# Shaping an antibody against a PqqD family protein

The target was a PqqD family protein from Eubacteriales. Its binding site spread across strands, their neighboring loops and a face of helices.

Target sequence: MQIKPGFAMRKIAGSNIVVPVGAASSDFNGMITLNDTGAFLWNCFLQPTTEAQVVEALMNEYEVERQRAAADVAHFAALLRENDLLAE

The starting antibody Fv: VH: DVQLVESGGGLVQPGGSRKLSCAASGFTFSNVMMHWVRQAPEMGLEWVAYILDDGSVTYYGDTVKGRFTISRDNPKNTLFLQMTSLRSEDTAMYYCARYNDDPDKAIIVLDYWGQGTSVTVSS VL: NIMLTQSPSSLAVSAGERVTMSCKSTQSLLLYDSDKNLLAWYQQKPGQSPKLLIYWASNRYSGVPDRFTGSGSGTDFTLTINSVQPEDLAVYYCHQNLRGFTFGGGTKLEIK

In silico complex, binder last:
């Protein structure tokens, strides 16, 4: 699974925003706002990956238990699917 | 001392063109994402467009996409809205607004608005 | 697309009364896995541009009197004015910027 092409993430005023670039803007609502954890997870999904691999990455970056990390990653993946941003 | 001053409004015929300007002062304009928001007479607020701080990305509301172009001149601290193929429903007060620039608060909001410039599209 | 529905569209109260108005979102406005809702309230007095009142659903912006209180989470939000003053005559808009940029239709407050 991987984030679809055509998006860029920028840090503006201490917040992470995702914006469309090029043709990706046709079905996208203009901007998505993420906190720092969401931005970390966004970067994990920029390359082909699995939820399990992202769970390991999150645990390596943060002091978090596996069950909580798995729930956070599943929640983030669902957010990507809701916004039509994820290629399976 | 944040100031946003819009100009360039006026009366224009349907199908015509108009370029609005917004002069910014009291903050580092080149670090700040900017927006246009409009309000038709006796109506609510409608978001029109945004432009990133460096101008690299622009995005438009569905009602203006393809007809309006947002741009900025960072050395001159000026935001623009080029409007073409104007319609009667584009009649509105046009506001420029800044996305806040406080990195410590991460407040994600349009915190300063100009006074607006009026565009009337009428035959 | 996230839509915001405000109610009532207008109301009139006497000075000193308590006022409550609603904003409902078609989708949750919680910023990813946090307690922060990306909902703002704006006040627009007659002949003026909008001014920020509330950000993150419940935080008063600098200079906003404490009679203005924002509350709610997820999809249901409320702006309350305890003891309305004559200068509070305005239209009040909710706004979200979690995904795109959307304003509610506004609630017009009149003072009897």
């Amino acid at each position: 699974m991987q984030i679809k092409p055509g998006f860029a993430m920028r840090k503006i005023a201490g917040s992470n925003i995702v914006v469309p670039v090029g043709a990706a803007s046709s079905d996208f609502n203009g901007m998505i706002t993420l906190n720092d954890t969401g931005a970390f997870l966004w970067n994990c999904f920029l390359q082909p990956t699995t939820e399990a691999q992202v769970v390991e990455a999150l645990m390596n970056e943060y002091e978090v238990e596996r069950q909580r990390a798995a729930a956070d990653v599943a929640h983030f993946a669902a957010l990507l699917r809701e916004n039509d941003l994820l290629a399976e | 001392d944040v100031q946003l001053v819009e100009s360039g409004g006026g009366l224009v015929q349907p199908g015509g063109s108009r370029k609005l300007s917004c002069a910014a002062s009291g903050f580092t304009f080149s670090n700040v994402m900017m927006h246009w928001v409009r309000q038709a007479p006796e109506m609510g607020l409608e978001w029109v467009a945004y432009i990133l701080d460096d101008g690299s990305v622009t995005y438009y509301g569905d009602t203006v996409k393809g007809r309006f172009t947002i741009s900025r001149d960072n050395p001159k601290n000026t935001l623009f809205l080029q409007m073409t193929s104007l319609r009667s429903e584009d009649t509105a007060m046009y506001y420029c607004a800044r996305y806040n620039d406080d990195p410590d608060k991460a407040i994600i909001v349009l915190d300063y608005w100009g006074q607006g410039t009026s565009v009337t599209v009428s035959s | 697309n996230i839509m915001l529905t405000q109610s009532p569209s207008s109301l009139a109260v006497s000075a000193g009364e308590r006022v409550t108005m609603s904003c409902k979102s078609t989708q949750s406005l919680l910023l990813y896995d946090s307690d922060k809702n990306l909902l703002a309230w704006y006040q627009q007095k007659p002949g003026q541009s909008p001014k920020l009142l509330i950000y993150w659903a419940s935080n008063r912006y600098s200079g906003v009197p404490d009679r203005f209180t924002g509350s709610g989470s997820g999809t249901d939000f409320t702006l309350t004015i305890n003891s309305v003053q004559p200068e509070d005559l305005a239209v009040y808009y909710c706004h979200q910027n979690l995904r795109g940029f959307t304003f509610g239709g506004g609630t017009k407050l009149e003072i009897k």

The structures and binding effects described here were all model predictions, and experiments might show something different. A script chose the replacements, and each mutant was built on and compared with the incumbent, the best design so far. Numbering is sequential along each chain, and residues with no heavy-chain or light-chain label belong to the target.

## Around the target's central loop and strand

The first mutant combined heavy-chain D101S with light-chain G100D. The original aspartate grazed A13, while the glycine made backbone hydrogen bonds with N29 and M31. Predicted binding was essentially unchanged, so the incumbent stayed. Light-chain D100 kept the M31 bond and rested against N29, and the serine remained marginal, suggesting that both were tolerated.

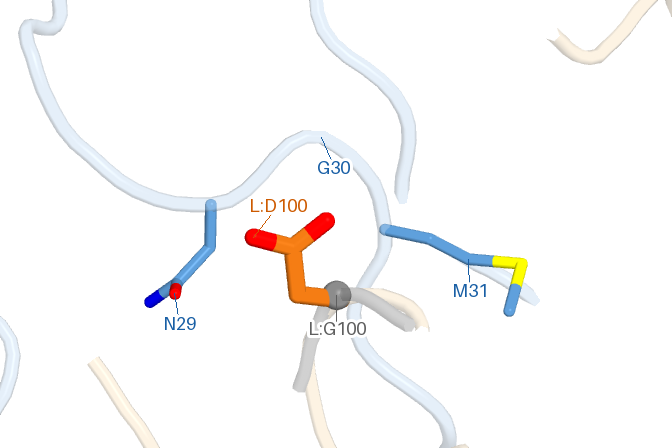
Light-chain G100D beside target N29, G30 and M31, with the old side chain gray, the new one orange and target residues blue. Throughout, dashed lines are the polar contacts of just the one model drawn; the text counts only contacts that most of the models share.

Light-chain L31D and Y32F came next. The leucine lay along T33, L34 and N35; the tyrosine touched G38, L41, H75 and F76 and hydrogen-bonded to N35 and D72. The pair was predicted to weaken binding. The aspartate only skimmed the leucine's partners, and the phenylalanine sat against L34, F76 and L79 without either bond. Trading a hydrophobic support for a charge may have unseated the loop.

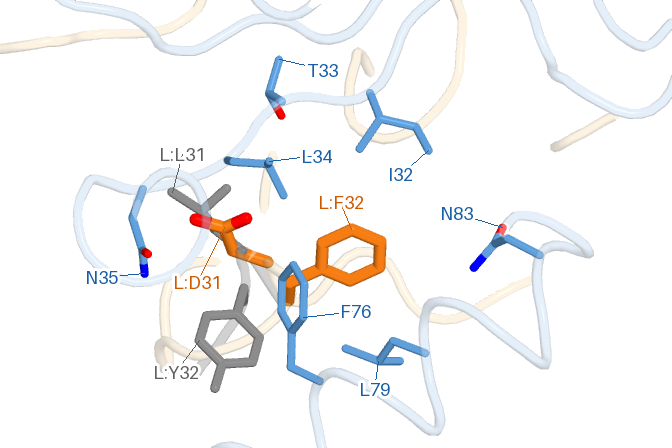
Light-chain L31D and Y32F with target T33, L34, N35, F76 and L79.

Heavy-chain Y50R and Y59S replaced tyrosines that together covered V19, P20, N29 and G30 and hydrogen-bonded to the target backbone. Predicted binding weakened. The arginine reached M31, the serine made little contact, and two light-chain bonds to N29 vanished. Neither newcomer apparently matched tyrosine's combination of a broad ring and a hydroxyl.

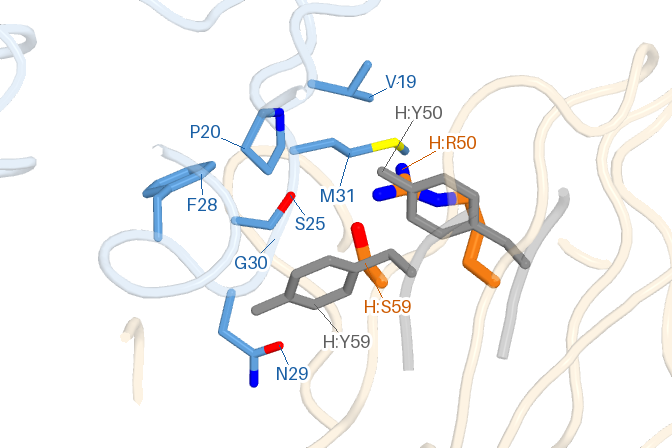
Heavy-chain Y50R and Y59S with target V19, P20 and F28 through M31.

In heavy-chain D102Y with light-chain L98M, the outgoing aspartate brushed A13 and the leucine shared a backbone hydrogen bond with T33. This mutant was predicted to weaken binding. Both contacts survived, leaving the result unexplained.

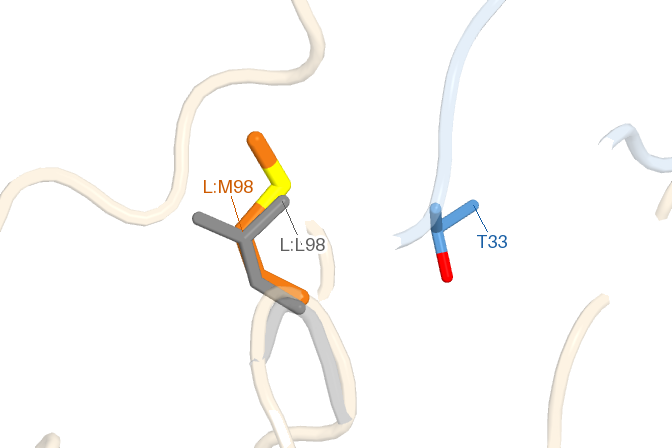
Light-chain L98M beside target T33.

Light-chain L31P and S34A changed the leucine lying along T33 through N35 and a serine at the fringe of N35. The modelled effect was weaker binding. Proline held no lasting contact and alanine stayed peripheral, although light-chain D33 gained T37. As with aspartate at this position, losing the leucine's packing was a plausible cause.

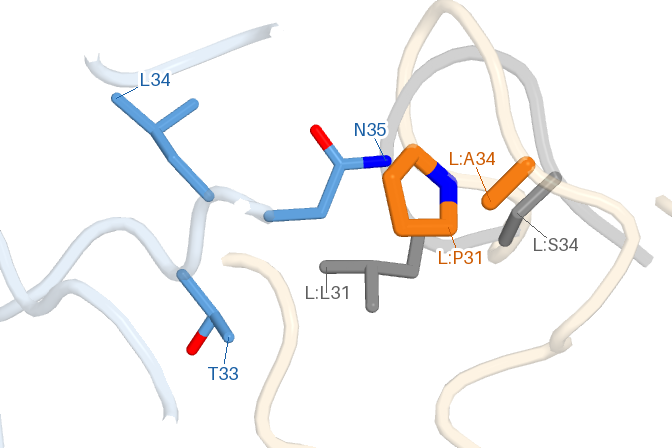
Light-chain L31P and S34A near target T33, L34 and N35.

Heavy-chain A106F and light-chain F101I altered residues touching G14 and M31, respectively. Predicted binding held about level, and neither was kept. Each retained its partner, and packing gained elsewhere on I12 and D72 may have offset lost hydrogen bonds to F28 and N29.

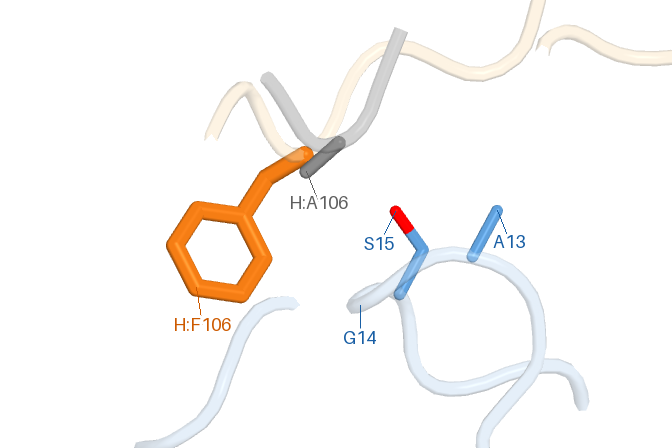
Heavy-chain A106F beside target A13, G14 and S15.

Light-chain L98K and G100L replaced residues whose backbones bonded to the target, the leucine with T33 and the glycine with N29 and M31. Together they were predicted to weaken binding. The new leucine touched G30 and lost the N29 bond, while the other bonds persisted. Bulk at the glycine site or lysine's charge could have been responsible.

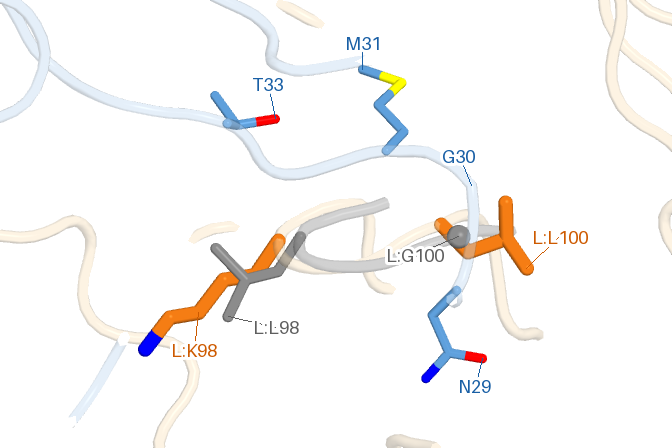
Light-chain L98K and G100L with target N29, G30, M31 and T33.

## From the helical pocket to the heavy-chain contacts

Light-chain Y32F returned, now with light-chain R99S. The tyrosine occupied the pocket lined by G38, L41, H75 and F76, and the arginine hydrogen-bonded to N83. This pair was predicted to strengthen binding and became the incumbent. Phenylalanine kept the pocket and the backbone bond to N35, while serine bonded to N29 as two other light-chain bonds to it disappeared. The tyrosine hydroxyl thus seemed dispensable, casting suspicion on light-chain L31D in the earlier pairing, though neither replacement here could claim the gain alone.

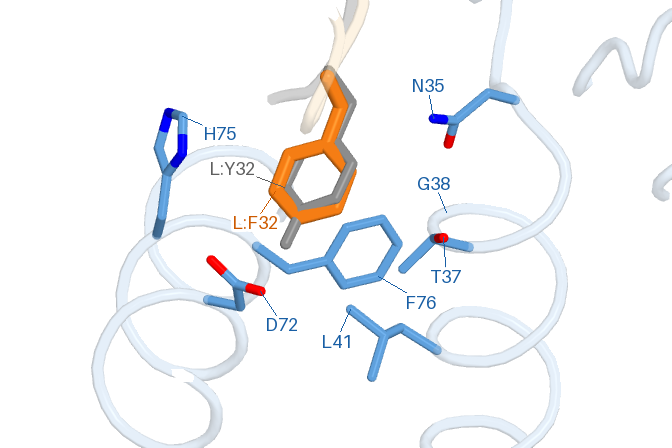
Light-chain Y32F among target N35, G38, L41, D72, H75 and F76.

Heavy-chain Y50Q and light-chain L98S removed a tyrosine that touched and hydrogen-bonded to G30, and a leucine whose backbone paired with T33. Predicted binding weakened sharply. Serine preserved that pairing, but glutamine merely grazed M31, and neighboring bonds to F28 and N29 were lost. The tyrosine again appeared to help hold this target loop.

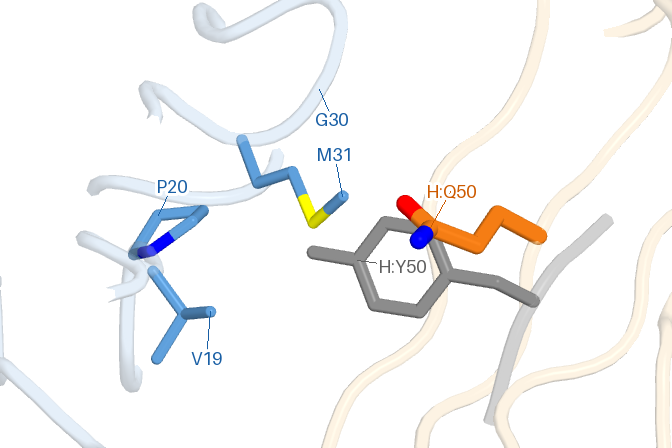
Heavy-chain Y50Q near target V19, P20, G30 and M31.

Heavy-chain P103W and I107L changed a proline resting on A13 and an isoleucine with no consistent partner. They were predicted to strengthen binding greatly, and both were carried forward. Tryptophan lay against G14, leucine brushed S15, and other heavy-chain residues gained M31, P20 and F28, although light-chain L31 released T33 and L34. Glycine leaves its backbone accessible to a flat ring, which may have helped, as may the wider rearrangement.

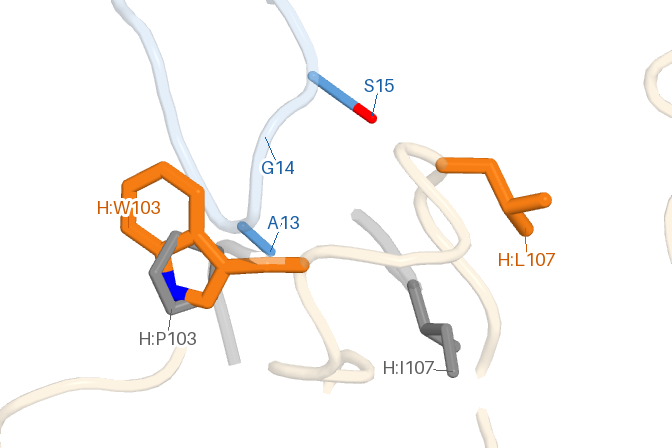
Heavy-chain P103W and I107L beside target A13, G14 and S15.

Heavy-chain S56G and W103E then replaced a serine bonded to R10 and the tryptophan covering G14. A large loss of binding was predicted. Glycine had no stable contact, glutamate touched A13, and the recently gained M31 and F28 contacts disappeared. This fitted a role for the ring, though the missing R10 bond could also have mattered.

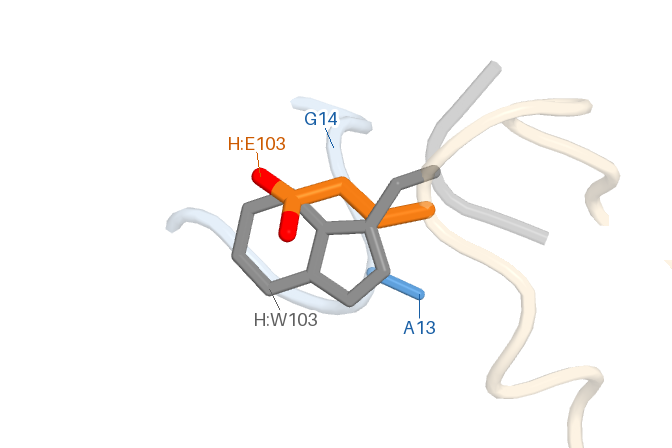
Heavy-chain W103E beside target A13 and G14.

## The light-chain loops and their neighbors

Light-chain S99I and G100T replaced a serine now hydrogen-bonded to both N29 and N83, and the glycine paired with the M31 backbone. The mutant was predicted to weaken binding severely. Isoleucine touched F28 but made neither bond; threonine kept M31 and met G30, which heavy-chain Y50 released. Two branched side chains probably crowded a small, polar junction.

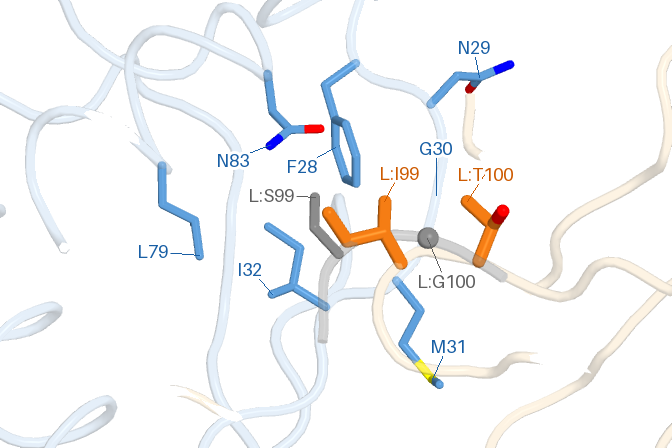
Light-chain S99I and G100T with target F28, N29, G30, M31 and N83.

Light-chain F32L and N97Y changed the ring in the helical pocket and an asparagine whose backbone bonded to T33. Predicted binding fell steeply. Tyrosine retained that bond, but leucine no longer reached G38 or L41, and nearby bonds to H75 and R68 were lost. Underfilling the pocket was a likely cause, with the tyrosine's bulk another possibility.

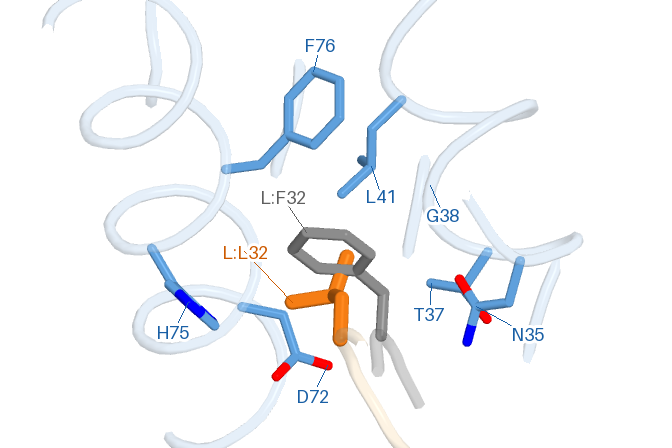
Light-chain F32L among target T37, G38, L41, D72, H75 and F76.

Heavy-chain D101L accompanied light-chain S28G. The aspartate scarcely met A13, whereas the serine touched H75 and bonded to it through its own backbone. These replacements were predicted to weaken binding substantially. Leucine gained I12, S15 and I17, but glycine lost H75, and light-chain bonds to E82 and R68 disappeared. New contacts on the strands apparently could not repay a looser hold on the helices.

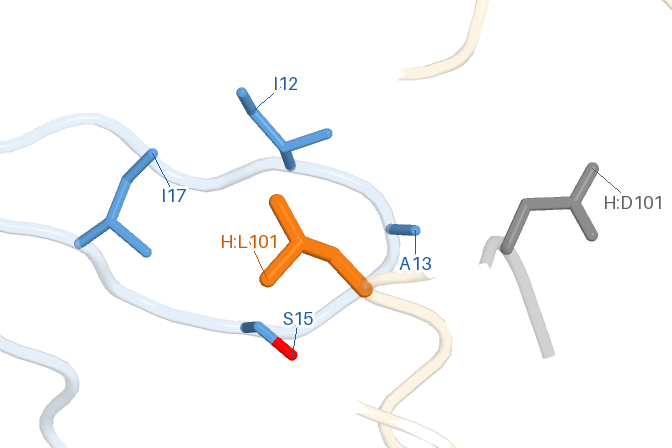
Heavy-chain D101L near target I12, A13, S15 and I17, with the old binder overlaid on the new pose.

Light-chain Q27F and L98F replaced a glutamine bonded to E82 and a leucine that by now touched L79 as well as pairing with T33. The mutant was predicted to strengthen binding and took over as incumbent. Both rings met H75 and L79, light-chain F27 also reached A78, and the T33 bond remained. Aromatic cover over this largely nonpolar helical patch plausibly outweighed the lost glutamine bond.

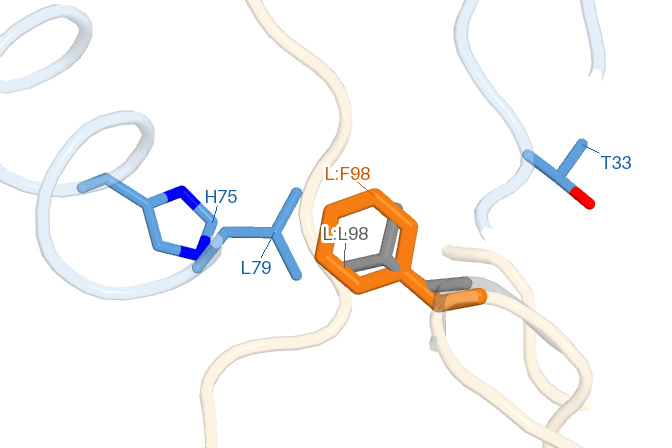
Light-chain L98F with target T33, H75 and L79.

## The whole interface

That mutant was the overall best, with a confidently modelled interface and much stronger predicted binding than the start. It carried heavy-chain P103W and I107L, plus light-chain Q27F, Y32F, L98F and R99S.

Final sequence: VH: DVQLVESGGGLVQPGGSRKLSCAASGFTFSNVMMHWVRQAPEMGLEWVAYILDDGSVTYYGDTVKGRFTISRDNPKNTLFLQMTSLRSEDTAMYYCARYNDDWDKALIVLDYWGQGTSVTVSS VL: NIMLTQSPSSLAVSAGERVTMSCKSTFSLLLFDSDKNLLAWYQQKPGQSPKLLIYWASNRYSGVPDRFTGSGSGTDFTLTINSVQPEDLAVYYCHQNFSGFTFGGGTKLEIK

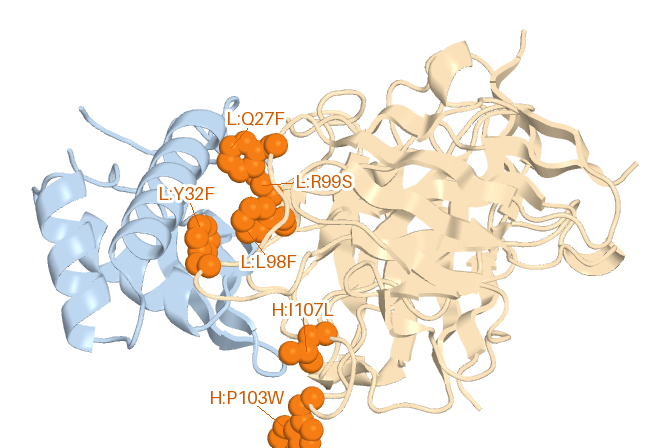
The final complex, with the target pale blue, the binder pale orange and side chains that differ from the start as orange spheres.

The predictions favored aromatic rings against the helices: light-chain F32 reaching G38 and L41, and light-chain F27 and F98 covering H75 and L79. Around the central loop and strand, they favored heavy-chain Y50 and Y59 for packing and hydrogen bonds, hydrophobic light-chain L31, and small light-chain S99 and G100, although aspartate seemed tolerable at the latter. Heavy-chain W103 with L107 was also preferred, even though neither held a firm contact in the final model.

Since replacements came in pairs, each preference remained an inference. The predictions argued against removing those rings, putting aspartate or proline at light-chain 31, crowding light-chain 99 and 100 with branched side chains, and giving up the hold of light-chain S28 on H75 for contacts elsewhere.